The surface of this target, an ECF-subfamily RNA polymerase sigma-70 factor from Bacillota, poses a problem of mixed chemistry. Aromatic and aliphatic side chains lie among arginines and glutamates, so a binder has to cover nonpolar surface while leaving nearby charges paired or solvated. The binder here is a 75-residue minibinder. All structures and binding outcomes below come from computation, and none from experiment.

Target sequence: MEFTARALIKRAKQGDTHAFAELVETYKDKIYSFLYRMTGNREDAYDLAQEVFLRVYNNLHAFDETMRFSPWIYRIAQNLAVDHLRKRRNLLYLDEPTGDDGVMSWQVESSEPGPEAVVEFEDFRGSVAEALNQLSPMYKAVMLLRFVQELPYEDIARTLDLPLTTVKTRLYRAREALRKNLIKQGYFEASQGGTKIGLS

Starting binder sequence: MKSFAEFIEEMVEELKKADDEEEKMDIGFRYLIQFAANPSSSSSSSGGGDSSEEYRKLLRIFIALFIKFIFKPPQ

Here is the predicted structure of the unmutated complex.
Amino acid sequence: MEFTARALIKRAKQGDTHAFAELVETYKDKIYSFLYRMTGNREDAYDLAQEVFLRVYNNLHAFDETMRFSPWIYRIAQNLAVDHLRKRRNLLYLDEPTGDDGVMSWQVESSEPGPEAVVEFEDFRGSVAEALNQLSPMYKAVMLLRFVQELPYEDIARTLDLPLTTVKTRLYRAREALRKNLIKQGYFEASQGGTKIGLS
Amino acid sequence: MKSFAEFIEEMVEELKKADDEEEKMDIGFRYLIQFAANPSSSSSSSGGGDSSEEYRKLLRIFIALFIKFIFKPPQ
Repeated sequence: MEFTARALIKRAKQGDTHAFAELVETYKDKIYSFLYRMTGNREDAYDLAQEVFLRVYNNLHAFDETMRFSPWIYRIAQNLAVDHLRKRRNLLYLDEPTGDDGVMSWQVESSEPGPEAVVEFEDFRGSVAEALNQLSPMYKAVMLLRFVQELPYEDIARTLDLPLTTVKTRLYRAREALRKNLIKQGYFEASQGGTKIGLS
Repeated sequence: MKSFAEFIEEMVEELKKADDEEEKMDIGFRYLIQFAANPSSSSSSSGGGDSSEEYRKLLRIFIALFIKFIFKPPQ
């Protein structure tokens, strides 16, 4: 893949529109998926994906084709998503609780299980998706890059402009935040305290 | 298109090959996140009442694997 992408990038830099179209086809679904998971909105993800590829087109000339392409395009996507979320948050909330120090402060969901036979199985996918969606943008990005886009740690570090050790630490903390969100939903046992799978 | 049974079988095969607890954790979170991100991976396109019971059985197995690997208490 990376060798093939380098050949395509070299041809696209020279104005080969077929090579550029092949780059778009290679990445369009991956970029849309990342942006959709980051923003939680299909229309926003579609608009941001178009902006990603416009920026790729306009800046491909400056891209060093000996470098790995995936970190470069995901960095564009990540920056656009974060900027979009920041603007959206400013429009909805003028006074936002702090979450920028890596501490999850949202305690919105009271996870009292219902008395009726809760159908654990039909809600589980939605619960995991919601738990992931509630992560801070920085935790969400590293989880998506690692586990959905399946980038190696070095590429994640380049995407996020972080030291490799910071990527590993952030992944650890993001996994713990996801675990805490799932525990609050009652599906999994807390480390201590006797909370079990929230099946009642 | 991959069935939920095949998705779980692949997870089990990867977990069997992993020797390291951190690698098993990484595999577990990957399958959990991909399950949530791809709704077609957990559904049978052959809709029908009887397949609902098989899906629920498979889902219980899937959840049990995460209890073992994600929520395992520290040693």

In the starting model, binder helix 2 runs across target F147 and V128, the following loop meets target R125, and helix 3 lies against target F121, F124 and F188. Mutations are always in the binder, while S33, R37 and all residues numbered above 75 belong to the target. Each variant is made from and compared with the reference, the best design so far, which is initially the starting sequence.

The helix 2 variant F29Y/R30I underperforms in silico. Binder F29 lies against target F147, R175 and L178, whereas tyrosine keeps only R175 and L178. Isoleucine at 30 retains F147 but no longer reaches E150, and the salt bridge to target R175 passes from binder E22 to D26. An added hydroxyl in nonpolar surroundings or the loss of a positive charge near E150 could each be responsible.

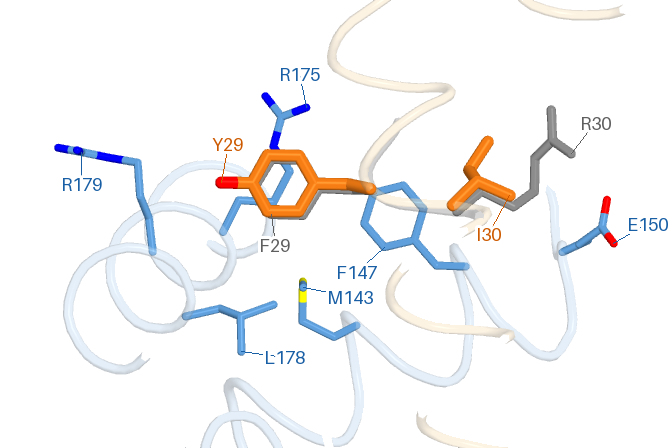
F29Y/R30I, with old side chains in gray, new ones in orange and target residues, including F147, E150, R175 and L178, in blue. The close-ups each come from a single predicted structure, whose polar contacts are dashed; only those that persist from model to model count as bonds in the text.

With F35W/P39F, in helix 2 and the following loop, predicted affinity falls. Tryptophan reproduces the contacts of F35 with target F124 and R125. Phenylalanine at 39 still rests on R125 but lacks the backbone hydrogen bond that proline makes to it, and binder F62 loses target F124. The rigid proline may help position the loop, although crowding by the larger indole is also possible.

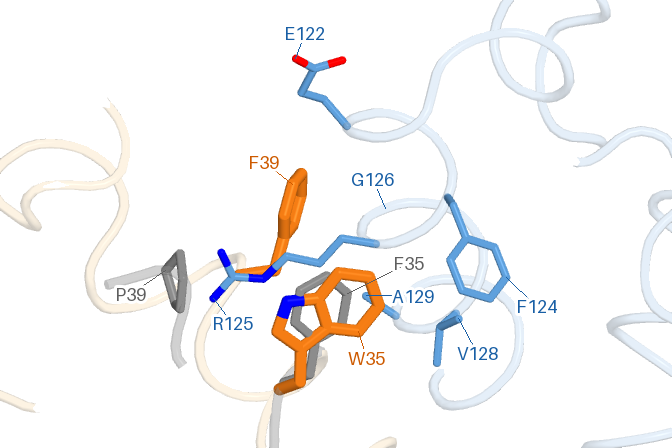
F35W/P39F beside target F124, R125 and V128.

The loop mutation N38F leaves predicted affinity essentially unchanged and is not carried forward. Both residues hydrogen-bond to target R125 through the backbone, which plausibly explains why such different side chains are interchangeable.

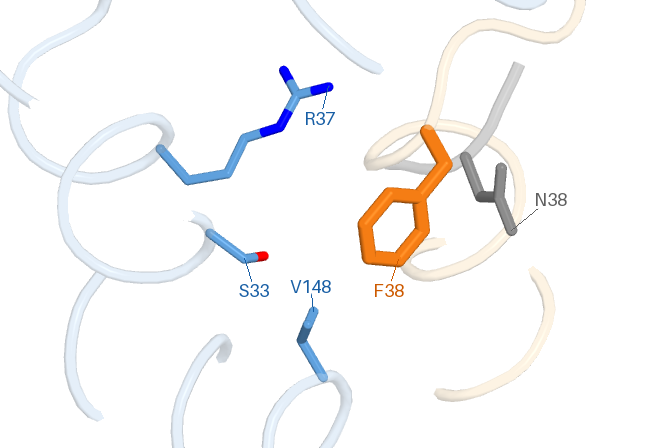
N38F with target S33, R37 and V148.

At the same position, N38S performs on a par with the reference in silico and is not adopted. Serine only grazes target R125, and the backbone hydrogen bond is gone. That bond therefore appears to contribute little.

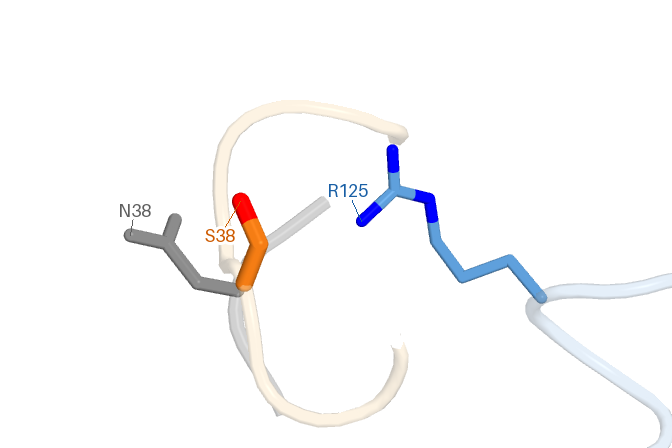
N38S near target R125.

For F29Q/Q34K, both in helix 2, predicted affinity falls sharply. In the reference, F29 covers target F147, R175 and L178, while Q34 hydrogen-bonds to E150 and the backbone of F147. The variant cannot be placed reliably on the target, so its contacts are unknown. Replacing an aromatic ring with an amide probably sacrifices nonpolar burial, and lysine may fail to reproduce the glutamine's bonding geometry, but these effects cannot be separated.

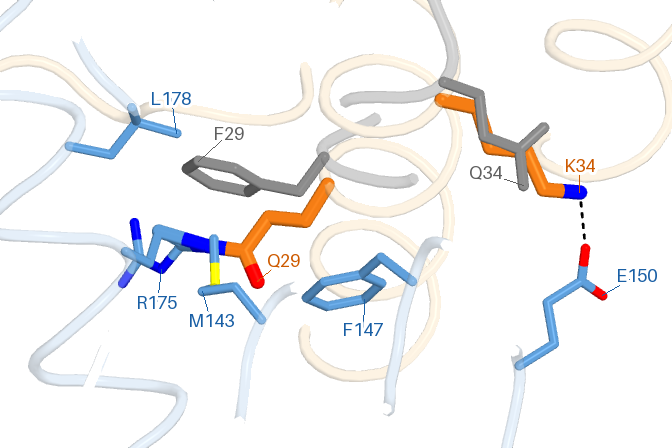
F29Q/Q34K and target F147, E150, R175 and L178.

In helix 3, L59D/R60L underperforms by a wide margin in silico. Both original side chains lean on target F121, and modelling yields no trustworthy arrangement of the mutated complex. A carboxylate is costly to desolvate against an aromatic ring, which makes L59D a reasonable suspect without clearing R60L.

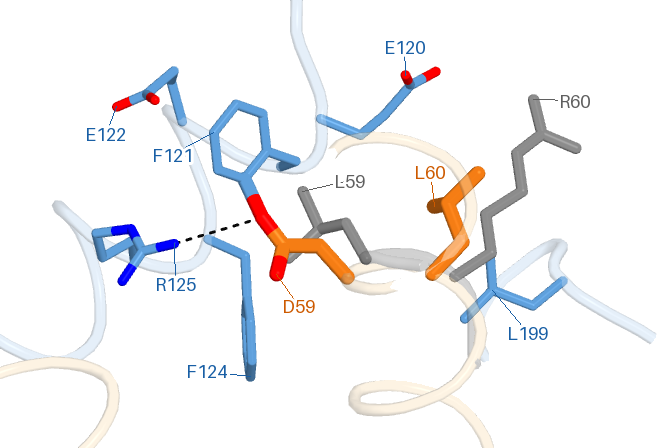
L59D/R60L with target E120, F121, E122 and F124.

I33W/P39D, spanning helix 2 and the loop, lowers predicted affinity. Binder I33 sits among target M143, F147 and L178, whereas tryptophan keeps M143 and extends to L132, L135, K140, L144 and V148. The binder shifts on the target, Q34 loses its hydrogen bonds, and aspartate at 39 gives up the proline's hold on target R125. Despite new polar contacts from binder E22 and R30, the indole may be too large to let the helix seat well, though the loop mutation could also contribute.

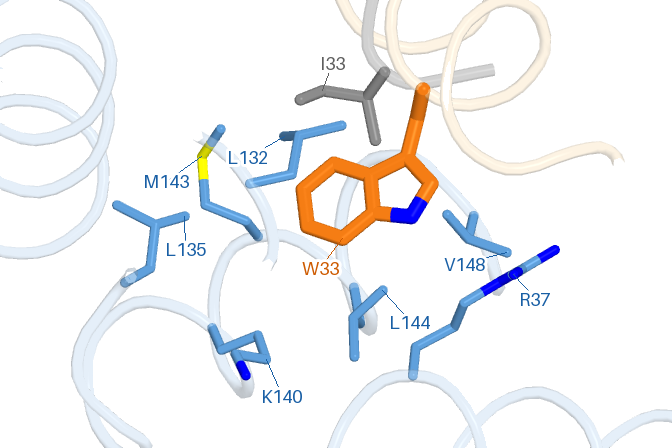
I33W among target L132, L135, K140, M143, L144 and V148.

The helix 3 mutation I67Q outperforms the starting design in silico and becomes the reference. Glutamine lies against target F188 as isoleucine does, and binder L59 gains contact with target F124. An amide may suit a partly exposed position, with its methylenes still covering the ring, but the contacts do not clearly explain the gain.

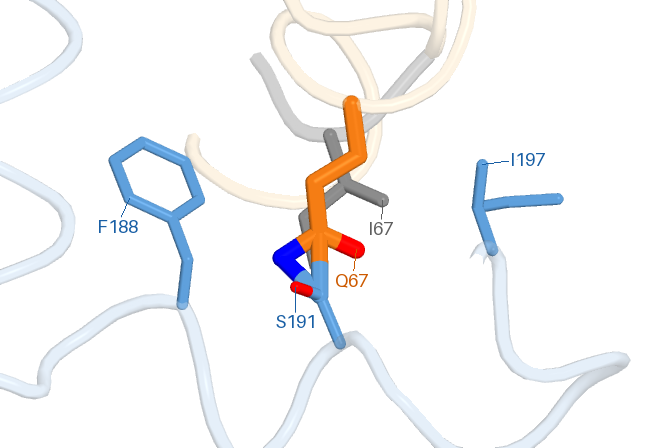
I67Q next to target F188, S191 and I197.

With I33V/A36G in helix 2, predicted affinity rises, and both mutations join I67Q in the reference. Valine keeps target F147 and exchanges M143 and L178 for L132. Glycine only brushes the surface where alanine contacts V128 and A129 and hydrogen-bonds to target R37. Several neighbors gain contacts: binder F29 with target R179, F35 with V128, and A37 with target R37. Others are lost, including that of binder L32 with F124. Smaller side chains may let the helix settle more favorably, although neither mutation can be credited alone.

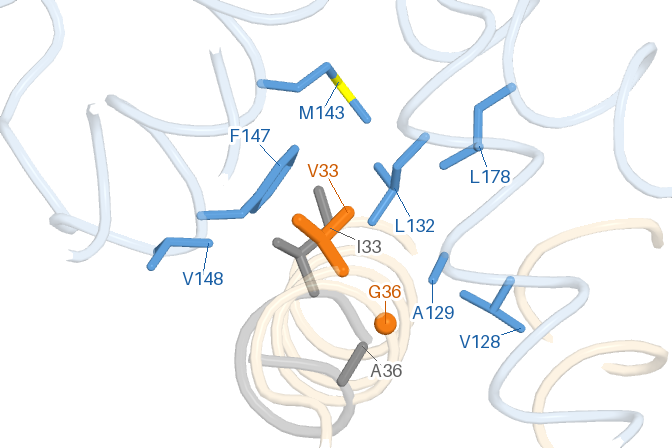
I33V/A36G facing target V128, A129, L132, M143 and F147.

R30I/V33L, in the same helix, underperforms heavily in silico. Isoleucine at 30 again loses target E150. Leucine at 33 trades L132 for M143, and binder F35 comes away from V128, partly reversing the preceding rearrangement. This fits a preference for a small residue at 33, but R30I also appears in an earlier unfavorable variant and may carry part of the cost.

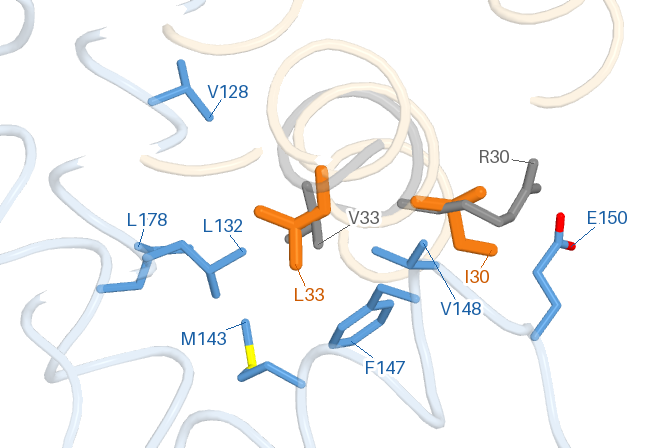
R30I/V33L with target L132, M143, F147 and E150.

When F4M in helix 1 is combined with Q67W in helix 3, predicted affinity falls. Methionine does not maintain the contact of F4 with target F121. In the current reference, Q67 both touches F188 and hydrogen-bonds to the backbone of target E189. Tryptophan keeps F188 and spreads over Q192, G193 and G194, but forfeits that bond. The wider footprint may be a poor substitute for a satisfied polar group.

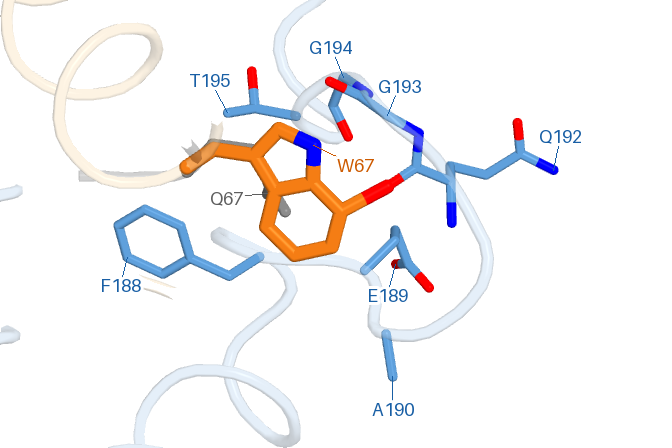
Q67W alongside target F188, E189, Q192, G193 and G194.

The variant F4R/L32A, in helices 1 and 2, underperforms the reference in silico. Arginine stays on target F121 and forms a salt bridge with E122, but also comes close to the like charge of R125. Alanine scarcely reaches target V128, against which L32 rests. Repulsion, lost nonpolar contact or both may outweigh the new ion pair.

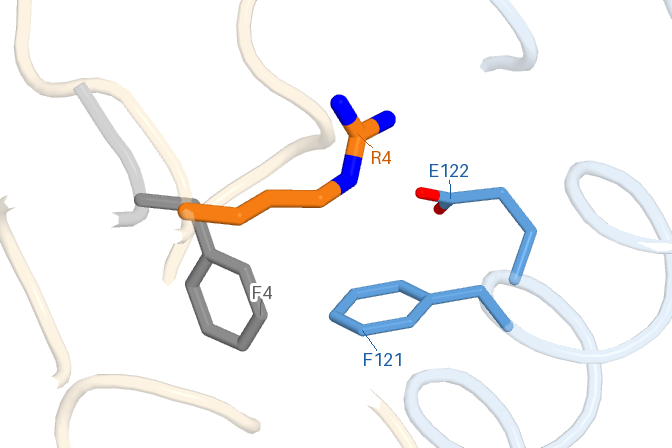
F4R near target F121 and E122.

F4L alone makes no appreciable difference to predicted affinity, and the reference keeps F4. Leucine has no persistent contact with the target, so the contact of F4 with F121 seems dispensable. By inference, Q67W and L32A are the likelier liabilities in the two preceding variants, although leucine says little about the effect of a charge at position 4.

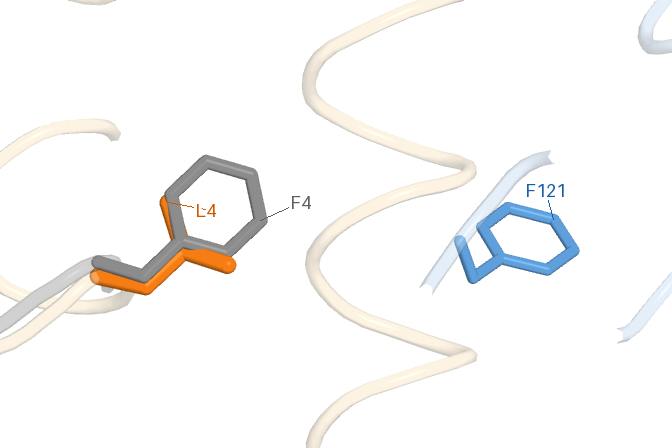
F4L and target F121.

A37S, at the end of helix 2, roughly matches the reference in silico and is not retained. Serine preserves both the packing and the backbone hydrogen bond with target R37. Nearby, binder Q34 loses its bond to E150 while gaining contact with V148, and the N38 backbone bonds to R125. These small exchanges may offset one another.

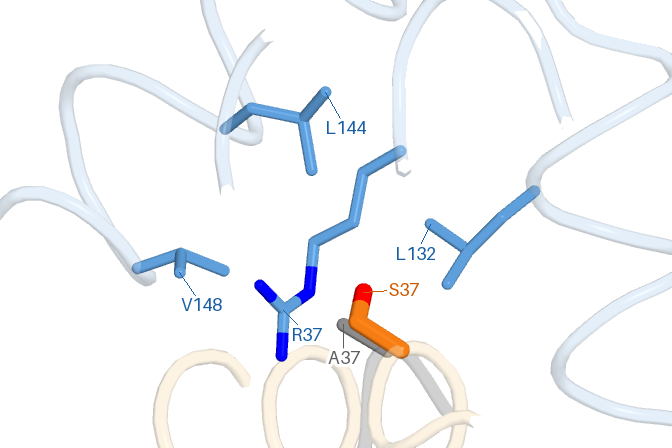
A37S with target R37, L132, L144 and V148.

For L32K/F62L, in helices 2 and 3, the fall in predicted affinity is steep. Lysine contacts target L182 instead of V128, leucine at 62 still touches F124, and binder F29 loses R179. New contacts from binder Y55 and R56, including a salt bridge from R56 to target E116, do not compensate. A charge among nonpolar side chains is a likely cause, possibly compounded by the smaller residue at 62.

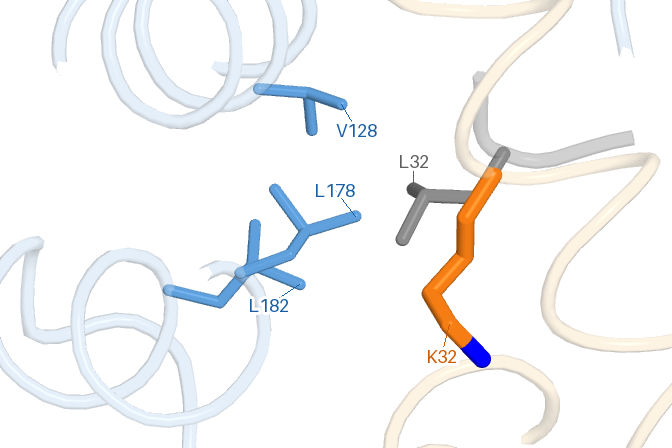
L32K amid target V128, L178 and L182.

S42L/K72D, in the loops after helices 2 and 3, outperforms the reference in silico and replaces it. Neither original residue engages the target consistently. Leucine now lightly touches target F121 and R125, and aspartate skims E189, A190 and S191. Elsewhere, the binder N38 backbone bonds to R125, Y55 meets A117 and R56 meets E116. The direct contacts are too faint to explain the result, which may reflect altered loop conformations from either mutation.

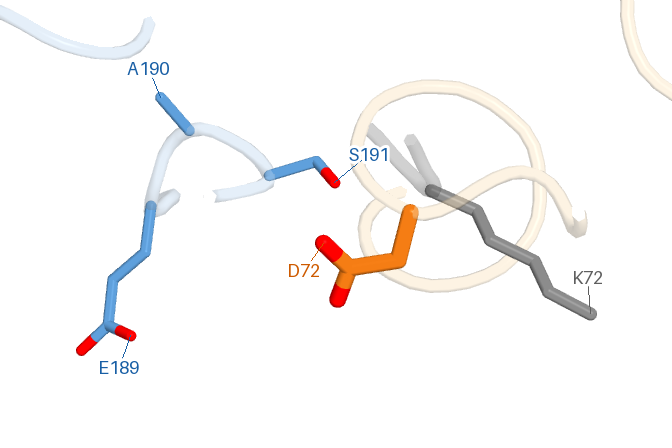
K72D beside target E189, A190 and S191.

The best design overall is I33V/A36G/S42L/I67Q/K72D. It far outperforms the starting design in silico, and its interface is modelled with confidence.

Final binder sequence: MKSFAEFIEEMVEELKKADDEEEKMDIGFRYLVQFGANPSSLSSSSGGGDSSEEYRKLLRIFIALFQKFIFDPPQ

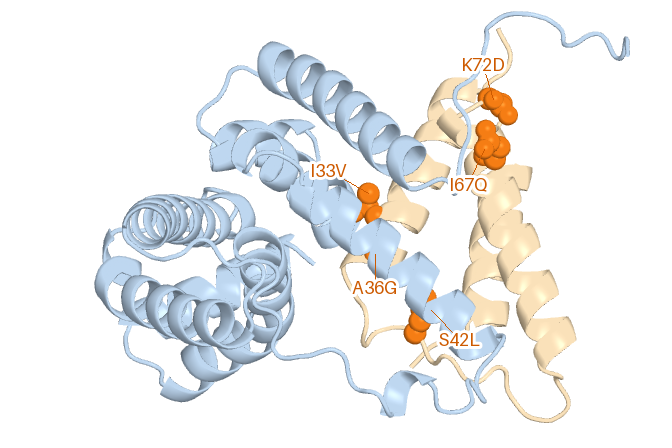
The final complex, with the target in pale blue, the binder in pale orange and the side chains that differ from the start as orange spheres.

Taken together, the predictions favor a binder that covers the target's nonpolar surface with two helices and satisfies polar groups along the margins. On binder helix 2, aromatic F29 covers target F147 and L178, aliphatic L32 meets V128, and aromatic F35 lies against F121, F124 and V128. Small residues at 33 and 36 are favored as a pair. On helix 3, hydrophobic L59, F62, I63, F66 and F71 span the surface from target F121 and F124 to L182 and F188, although the roles of I63, F66 and F71 rest on modelled contacts alone. At the margins, binder E22 and D26 pair with target R175 and R146, R30 and Q34 engage E150, and glutamine is preferred to isoleucine at 67. Leucine at 42 with aspartate at 72 is also favorable, while positions 4, 37 and 38 tolerate the single mutations tried.

The predictions argue against polar or charged replacements at binder positions 29, 32 and 59, truncation of L32, loss of R30 or P39, leucine at 33, and tryptophan at 33, 35 or 67. Each of these cautions comes from a double mutant and is therefore provisional. On this surface, the models appear to reward side chains that fit the available space and match its polarity more than those that simply reach more of the target.